# Side-chain changes in a minibinder against a putative aldolase

The target is a putative 4-hydroxy-4-methyl-2-oxoglutarate aldolase from Pseudomonadota.

Target sequence: MIEDSPTLTLQRNFARPDKVDMSALYNTPTEFIVDCMDGRGSLHHAIKPLLPMESSIVGIAVTCECGPADNLGVLGALDIAQPGDIVVASTDSFMHTAVIGDLVLGMMKNKGVAGFVTDGLVRDLEGIKRLSLPVFCKGITPNSPARSGPATAGLPVNLDSMHISSGDIIVADQTGVVVVPLGQLNTVKNKIDRVKSSEATLQQAVESGLILPPFYKEIVDTGKVIELTP

Starting binder: MSEYLRELDRALDSIVGEEHKEKRESLKEFAEENPEYVEAGLEQKGGNAEIFMHVLFHYFKRGRLYRIYRILRLAYRQLRERRR

Predicted starting complex, target first:
């Protein structure tokens, strides 16, 4: 049975992480956070920073579902967002129109939004360059969206099959975008120092001339390898 | 034969690919069978038939016809509300 959709559905209240717990993720490469989550959490590789960035951002996701060729959900997410939040907009990967331009991104900057993430396209590249607001998207197009809905803001979304709830933590840098589910924040927080330390140790060894990692030699030495002969 | 139907027919030609042939024909039939809803949806997209047909095809090729109906029914209600 198909029910009539409201134009916009808003979920203003959702669980948010403690800022102290989030601070463990600051200045951490997205790769290390993925390692804390057993190789999970990265958004699709096609979601890239639109402009070069030298640092990372960390913020609480405010999610919106726009669907194809519509951006009403973005306005709903902007309404809900607080300073430091990151707006995450699903277009269902629609590649024929933009979901946002420089004027609404400017309004996000005015509200203290820390970044914008979408599986869709954006417009007004020259205007966006002037904002210094990080934008992660699949590309650019001049084509504009409608604002008719049906849309949601604050409710869970999917970007390329990655499930994201409002209140999840976004970590993003030049490599891409990682989503830390709110329920996994403590796990990541407890692993991050060990991951950083292990990475630093291996990096030092590589800089000192390491050719093969020790775990490869252990595999060979235990006879787990078949050597083929002519 | 109305002008908007000719625009929609031309817009379907922009959806290329032999693997989409059957779905394009089915979408054409859907549009012909639901003219009031399709007209309302086209109006919501500013009369841009190419963008509108790409929206419909986006859901149609993914087997999400209920999304098409939801969009078109909302568009129809919004159009009727503006005309009052």
């Amino acid at each position: 049975m198909i029910e009539d959709s409201p134009t916009l559905t808003l979920q203003r209240n959702f669980a948010r992480p403690d800022k102290v717990d989030m601070s463990a993720l600051y200045n951490t490469p997205t790769e290390f956070i993925v390692d804390c989550m057993d190789g999970r959490g990265s958004l699709h590789h096609a979601i890239k920073p639109l402009l070069p960035m030298e640092s990372s951002i960390v913020g609480i996701a405010v999610t919106c579902e726009c669907g194809p060729a519509d951006n009403l959900g973005v306005l709903g997410a902007l309404d809900i967002a607080q300073p430091g939040d990151i707006v995450v907009a699903s277009t269902d990967s629609f590649m024929h129109t933009a979901v946002i331009g420089d004027l609404v991104l400017g309004m996000m900057k005015n509200k203290g939004v820390a970044g914008f993430v979408t599986d869709g396209l954006v417009r007004d590249l020259e205007g966006i360059k002037r904002l210094s607001l990080p934008v992660f998207c699949k590309g650019i197009t001049p084509n504009s969206p409608a604002r008719s809905g049906p849309a949601t803001a604050g409710l869970p979304v999917n970007l390329d099959s990655m499930h994201i709830s409002s209140g999840d933590i976004i970590v993003a840098d030049q490599t891409g975008v990682v989503v830390v589910p709110l329920g996994q924040l403590n796990t990541v927080k407890n692993k991050i120092d060990r991951v950083k330390s292990s990475e630093a140790t291996l990096q030092q060894a590589v800089e000192s001339g390491l050719i093969l990692p020790p775990f490869y030699k252990e595999i060979v030495d235990t006879g787990k390898v078949i050597e083929l002969t002519p | 034969m109305s002008e908007y139907l000719r625009e929609l027919d031309r817009a379907l030609d922009s959806i290329v690919g032999e693997e989409h042939k059957e779905k394009r024909e089915s979408l054409k039939e859907f549009a012909e069978e639901n003219p009031e809803y399709v007209e309302a949806g086209l109006e919501q997209k500013g009369g841009n038939a190419e963008i509108f047909m790409h929206v419909l095809f986006h859901y149609f090729k993914r087997g999400r016809l209920y999304r098409i109906y939801r969009i078109l029914r909302l568009a129809y209600r919004q159009l009727r509300e503006r005309r009052r």

Every structure and every effect on binding described here comes from computation, not experiment.

## His58→Tyr and Gln78→His

Binder His58, on helix 4, rests against target Pro68, Asp92 and Phe94 and hydrogen-bonds to both the backbone and side chain of Asp92. Binder Gln78, on helix 5, bonds to target Thr7 and the Ser148 backbone.

With these changes, interaction with the target is predicted to be disfavoured, so the starting design remains the running best. No reliable binding arrangement emerges, but the larger tyrosine may be unable to reproduce histidine's hydrogen bonds.

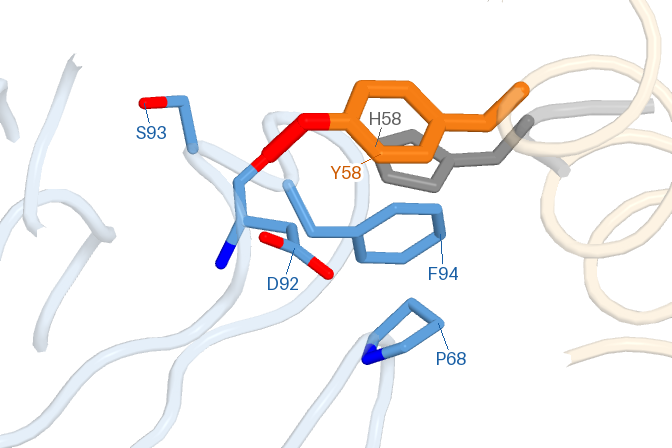
His58→Tyr, with the old side chain gray, the new one orange, and target Pro68, Asp92 and Phe94 blue. Throughout, dashed lines are the polar contacts of just the one model drawn; a bond that most other predictions lack is treated as absent in the text.

## Lys45→Tyr, Phe52→Leu and His54→Glu

Binder Lys45, on helix 3, hydrogen-bonds to the backbone of target Ala69. On helix 4, Phe52 has no lasting target contact, while His54 touches target Phe94 and His96 and bonds to the latter.

In this model, the mutant appears about equal at binding and is set aside. Tyr45 lies against target Ala69 and Ala146, and Glu54 keeps histidine's contacts. Binder Gln78 loses its bond to target Thr7, perhaps offsetting the added packing.

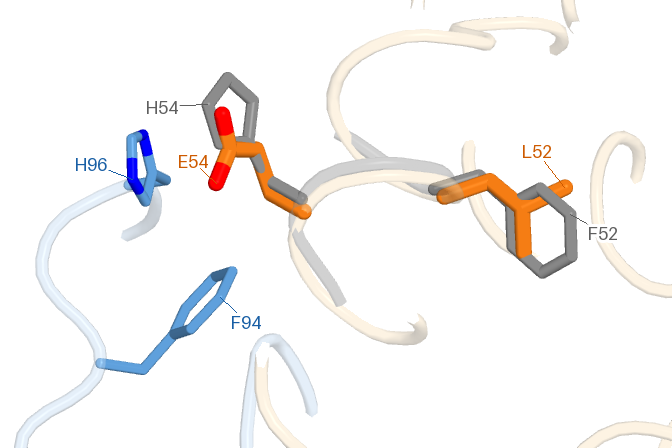
His54→Glu and Phe52→Leu, with target Phe94 and His96.

## Tyr4→Phe, Lys45→Tyr and His54→Glu

This mutant again replaces Lys45, bonded to target Ala69, and His54, beside target Phe94 and His96. It keeps Phe52 and changes Tyr4, a helix 1 residue outside the interface.

The binder likely ranks above the running best in predicted binding, and all three changes carry forward. Tyr45 again covers target Ala69 and Ala146, small nonpolar residues that suit an aromatic ring, and Glu54 bonds to target His96. Neither binder position 4 nor 52 steadily touches the target, so direct contacts do not explain why this combination outperforms the previous one.

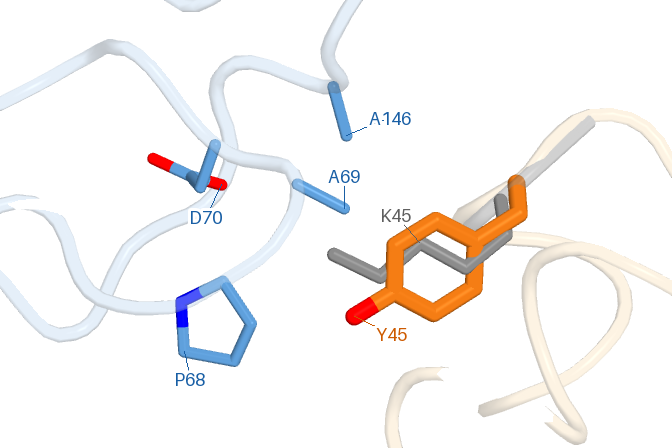
Lys45→Tyr, with target Pro68, Ala69, Asp70 and Ala146.

## His58→Ser and Tyr66→Arg

Binder His58 bonds to target Asp92 beside Pro68 and Phe94, whereas binder Tyr66, on helix 5, only grazes target Ile2.

The computed verdict is strongly detrimental, and the model cannot place the binder reliably. Serine is probably too short to replace the ring's packing and hydrogen bonds, although Arg66 may contribute.

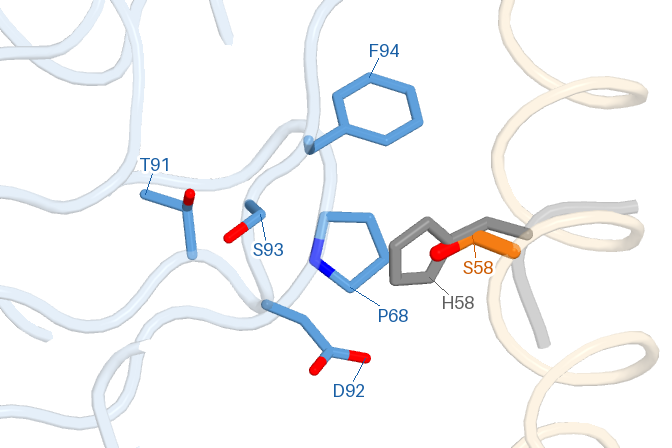
His58→Ser, with target Pro68, Asp92 and Phe94.

## Phe30→Tyr, Ile51→Tyr and Leu74→Tyr

Binder Phe30, on helix 2, has no persistent target contact. Ile51, on helix 4, touches target Thr97, and Leu74, on helix 5, fits against target Thr7, Gly149 and Pro150.

Grafting these tyrosines onto the running best is predicted to loosen its grip greatly. The complex is too uncertain to inspect, but bulky rings may crowd surfaces that fit aliphatic side chains.

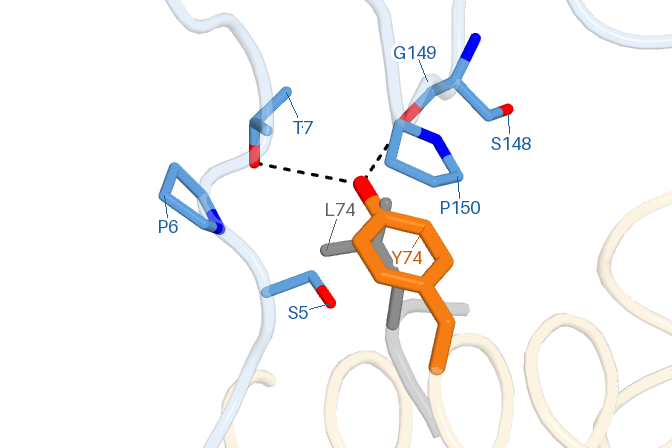
Leu74→Tyr, with target Thr7, Gly149 and Pro150.

## Ile51→Ser and Arg73→Tyr

Binder Ile51 contacts target Thr97. Arg73, on helix 5, forms a salt bridge with target Asp4 and a hydrogen bond to the Ile2 backbone.

Under this mutant, interaction is expected to be heavily disfavoured. No dependable structure results, though losing both a nonpolar contact and a charge pair is a plausible cause.

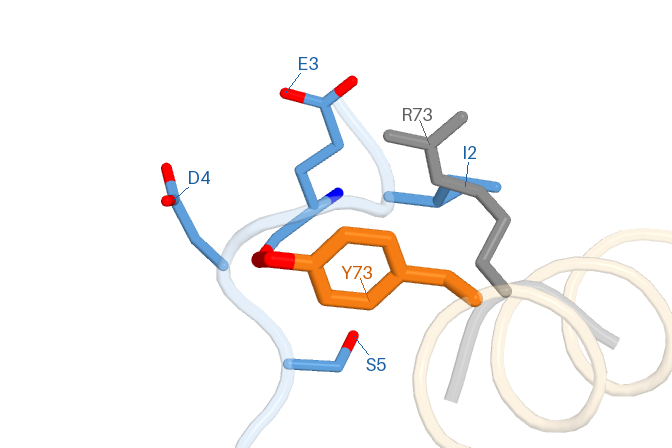
Arg73→Tyr, with target Ile2, Glu3, Asp4 and Ser5.

## Ile51→Ser and Arg73→Met

Serine again replaces the isoleucine beside target Thr97, while methionine replaces the arginine paired with target Asp4.

In this model, the binder appears worse at binding, and its placement is uncertain. The drop is smaller than with Tyr73, suggesting that flexible methionine is easier to accommodate, though neither supplies a positive charge.

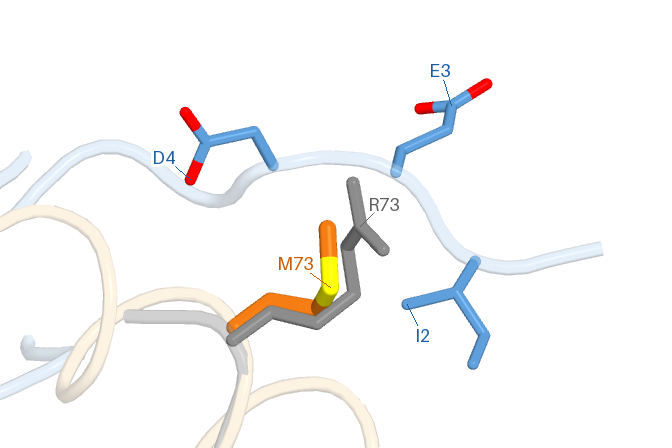
Arg73→Met, with target Ile2, Glu3 and Asp4.

## Gln44→Arg, Ile51→His and Arg73→Glu

Binder Gln44, on helix 3, touches and hydrogen-bonds to target Ser148. Ile51 meets target Thr97, and Arg73 holds target Ile2 and Asp4.

The mutant likely ranks below the running best in predicted binding. Arg44 gains a salt bridge to target Asp70 and a bond to the Gly149 backbone. His51 shifts onto target Ala69, which binder Tyr45 no longer covers. Glu73 lies along target Ile2, Glu3 and Asp4 and bonds to the Ser5 backbone, but repulsion from Asp4 may help outweigh the gains.

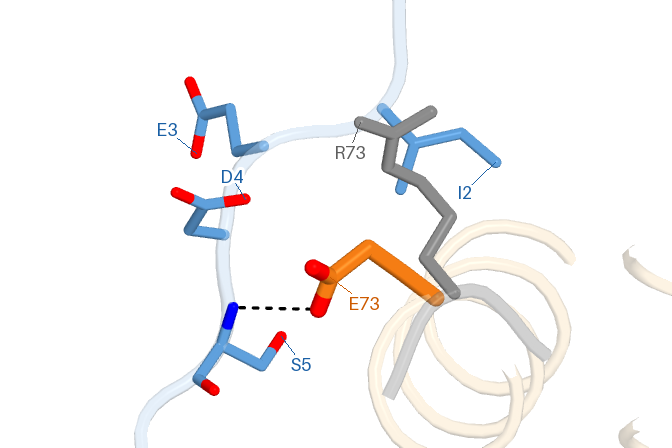
Arg73→Glu, with target Ile2, Glu3, Asp4 and Ser5.

## His58→Ser, Leu74→Tyr and Gln78→Leu

Binder His58 bonds to target Asp92, Leu74 sits against target Thr7, Gly149 and Pro150, and Gln78 bonds to the backbone of target Ser148.

The predicted verdict is severely detrimental, with no trustworthy complex. Lost hydrogen bonds and crowding could both matter. Ser58 and Tyr74 each appear in earlier large losses, but never alone.

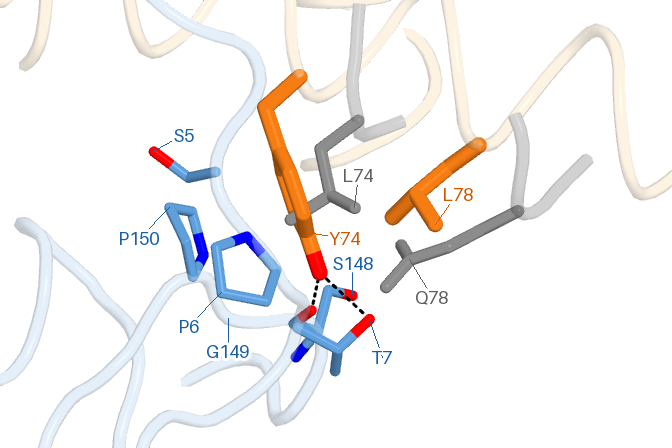
Leu74→Tyr and Gln78→Leu, with target Thr7, Ser148, Gly149 and Pro150.

## Ser2→Pro, Ser14→Glu and Gln44→Lys

Binder Ser2, in the opening loop, and Ser14, on helix 1, lie outside the interface. Gln44 bonds to target Ser148.

Adding these changes to the running best improves its modelled grip, and all three are kept. Lys44 retains the bond to target Ser148, touches Ala146, bonds to the Gly149 backbone and forms a salt bridge with Asp70. A long, positive side chain plausibly suits this acid and backbone carbonyl, although binder Pro2 and Glu14 could help without contacting the target.

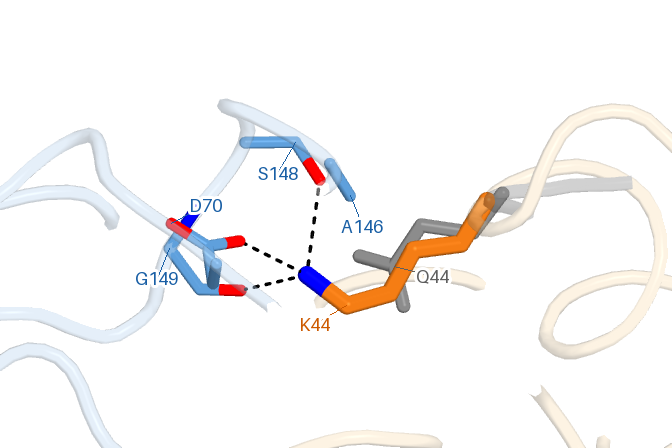
Gln44→Lys, with target Asp70, Ala146, Ser148 and Gly149.

## Arg64→Lys and Ile71→Lys

Binder Arg64, in the loop before helix 5, forms a salt bridge with target Asp92. Ile71, on that helix, leans on target Pro150.

Here, interaction is predicted to be strongly disfavoured. Lys64 hardly reaches target Asp92, and Lys71 only skims target Pro68, Asp70, Gly149 and Pro150. Replacing nonpolar packing with a poorly paired charge is probably costly.

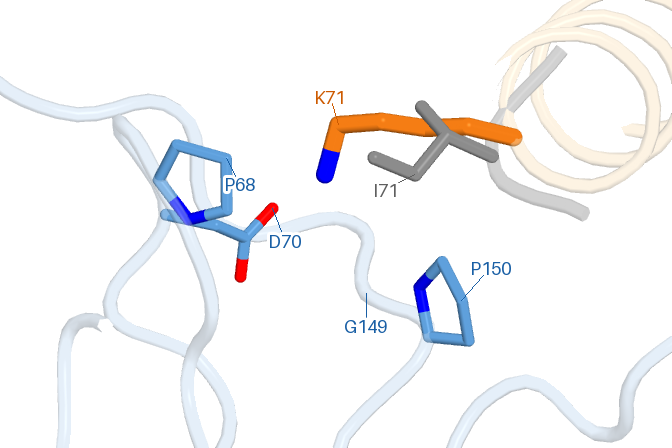
Ile71→Lys, with target Pro68, Asp70, Gly149 and Pro150.

## Ile51→Leu, Glu54→His and Arg64→Lys

Binder Ile51 touches target Thr97, Glu54 bonds to target His96, and Arg64 pairs with target Asp92.

In this model, the changes leave binding roughly where it was, and none is kept. Leu51 reaches target Ala69, Phe94 and Thr97, and Lys64 holds the salt bridge. His54 touches target Phe94 and His96 without a hydrogen bond, and binder Arg77 loses a salt bridge to target Asp4. Gains and losses may cancel.

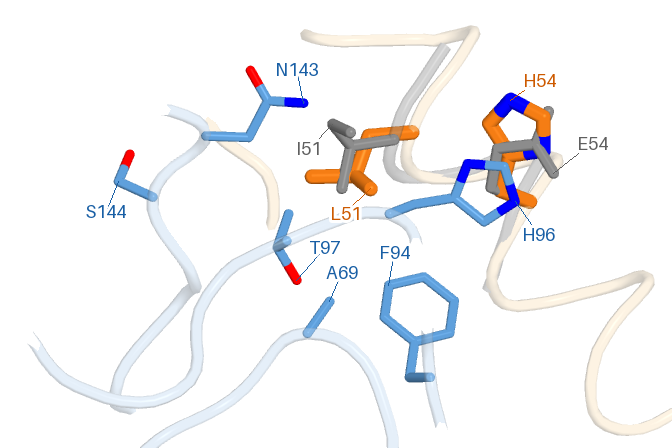
Ile51→Leu and Glu54→His, with target Ala69, Phe94, His96 and Thr97.

## Tyr59→Arg and Arg77→Ile

Binder Tyr59, on helix 4, lies against target Pro68. Arg77, on helix 5, pairs with target Asp4 and bonds to the Ser5 backbone.

As a binder, this mutant is expected to rank below the running best. Arg59 still touches target Pro68, and both it and binder Arg62 gain salt bridges to target Asp92, while Ile77 scarcely meets target Asp4. The new charge pairs apparently cannot make up for losing the aromatic ring, Arg77's polar contacts, or both.

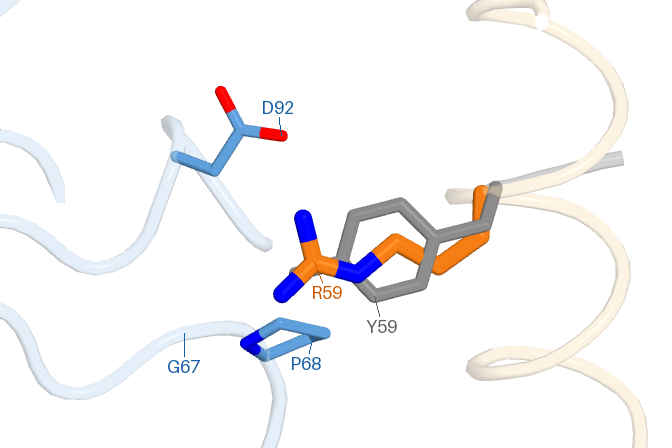
Tyr59→Arg, with target Gly67, Pro68 and Asp92.

## Met1→Pro and Arg64→Lys

Binder Met1, at the chain's tip, has no stable target contact, and Arg64 pairs with target Asp92.

The computed verdict is inconsequential, so the running best stands. Lys64 only brushes target Asp92, and binder Arg77 loses its bridge to target Asp4, suggesting that neither bridge is essential. This also points to Ile71→Lys as the likelier cause of the earlier large loss involving Lys64.

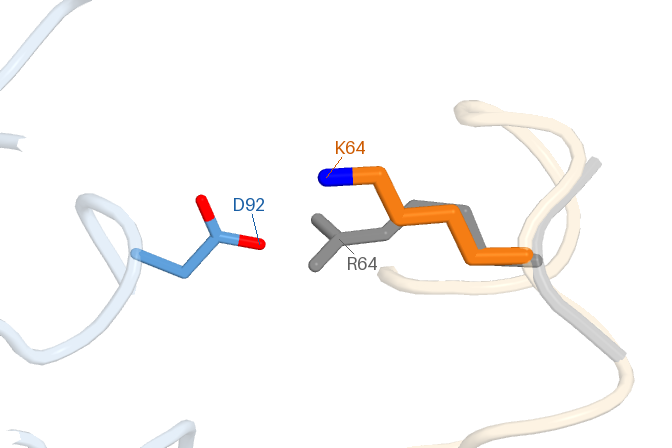
Arg64→Lys, with target Asp92.

## Ile51→Thr, Ile71→Phe and Leu74→Gln

All three binder residues are aliphatic: Ile51 meets target Thr97, Ile71 meets target Pro150, and Leu74 covers target Thr7, Gly149 and Pro150.

Grafting in these changes loosens the predicted grip. Thr51 makes only glancing contacts, Phe71 makes no lasting ones, and Gln74 keeps only target Pro150. Binder Lys44 also leaves target Ala146, and Arg73 loses its bridge to target Asp4. Shape probably matters here as well as nonpolar character.

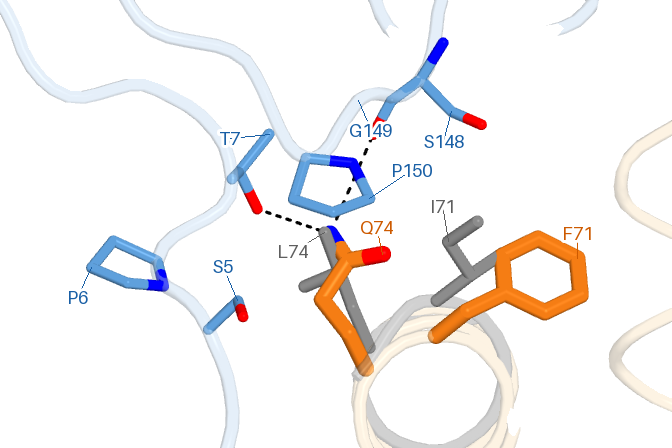
Leu74→Gln and Ile71→Phe, with target Thr7, Gly149 and Pro150.

## Glu36→Pro and Met53→Ala

Neither binder Glu36, on helix 3, nor Met53, on helix 4, consistently touches the target.

Under this mutant, interaction is predicted to be favoured, and it becomes the running best. The new residues also stay off the target. Binder Ile51 gains contact with target His96, while Arg77 loses its bridge to target Asp4. These contacts do not clearly explain the gain, which might reflect a subtle adjustment of the binder's helices.

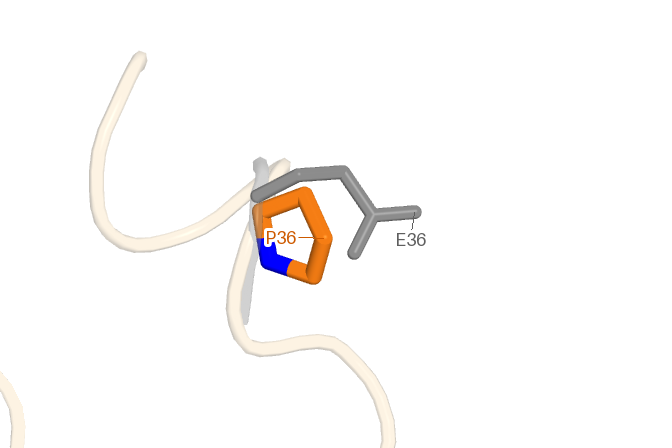
Glu36→Pro, with no target residue close enough to be drawn.

## Arg70→Tyr and Gln78→Asn

On binder helix 5, Arg70 hydrogen-bonds to target Ser5, and Gln78 to the backbone of target Ser148.

In this model, the mutant seems no better or worse at binding and is not kept. Tyr70 lies against target Ser5, Pro6 and Pro150 and bonds to Ser5 through its own backbone. That packing may be offset because the shorter Asn78 hardly reaches target Ser148 and binder Ile51 leaves target His96.

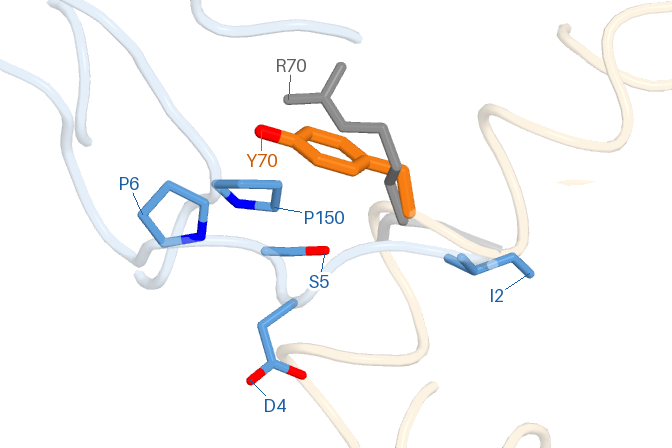
Arg70→Tyr, with target Ser5, Pro6 and Pro150.

## Ile51→Leu, Arg70→Lys and Arg77→Gln

Binder Ile51 touches target His96 and Thr97, while binder Arg70 and Arg77 both hydrogen-bond to target Ser5.

This mutant likely falls below the running best in computed binding. Leu51 meets target Ala69, Phe94 and Thr97, Lys70 makes only faint contacts, and Gln77 rests on target Asp4. Binder Tyr69 and Leu74 gain contacts with target Ile2 and Ser5, respectively. Since Leu51 is tolerated in an earlier mutant, the lost hydrogen bonds are the likelier cause.

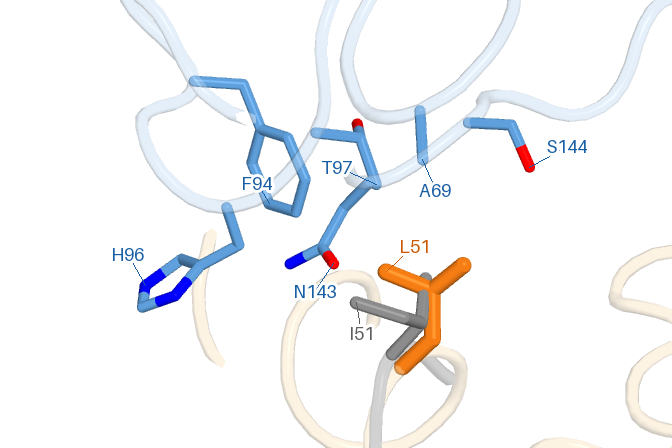
Ile51→Leu, with target Ala69, Phe94, His96 and Thr97.

## The resulting design

The overall best carries Ser2→Pro, Tyr4→Phe, Ser14→Glu, Glu36→Pro, Gln44→Lys, Lys45→Tyr, Met53→Ala and His54→Glu. It ranks far above the start in predicted binding, with a confidently modelled interface.

Final binder: MPEFLRELDRALDEIVGEEHKEKRESLKEFAEENPPYVEAGLEKYGGNAEIFAEVLFHYFKRGRLYRIYRILRLAYRQLRERRR

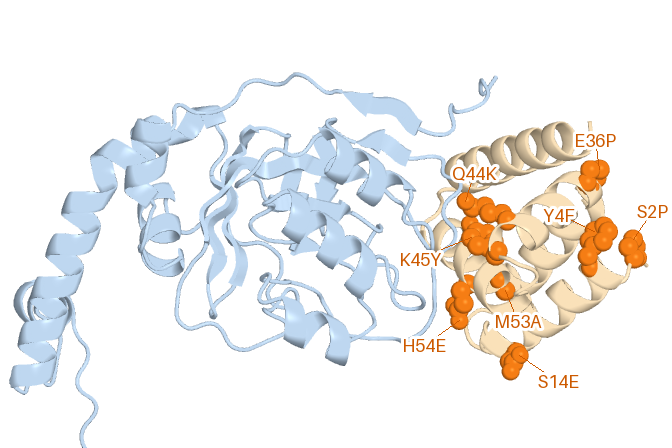
The final complex, with the target pale blue, the binder pale orange, and side chains that differ from the start as orange spheres.

## What this target wants from a binder

Because the changes come in groups, preferences at single positions are inferences. On helix 3, the predictions favour lysine at 44, reaching target Asp70, Ser148 and Gly149, and tyrosine at 45, covering target Ala69 and Ala146.

On helix 4, they favour keeping His58 bonded to target Asp92, with binder Val55 and Tyr59 against target Pro68. Position 51 suits isoleucine or leucine beside target Thr97, and position 54 accepts glutamate or histidine beside target Phe94 and His96.

On helix 5, they favour aliphatic Ile71 and Leu74 against target Pro150, positive Arg73 facing target Asp4, and long hydrogen-bonding side chains: Arg70 and Arg77 for target Ser5, and Gln78 for target Ser148. Tyr70 together with Asn78 is tolerated.

The predictions argue against serine or tyrosine at binder position 58, polar residues at 51, charged, polar or aromatic replacements at 71 and 74, and giving up arginine at 73 or 77. Extra salt bridges do not guarantee better predicted binding, while changes outside the interface can improve it.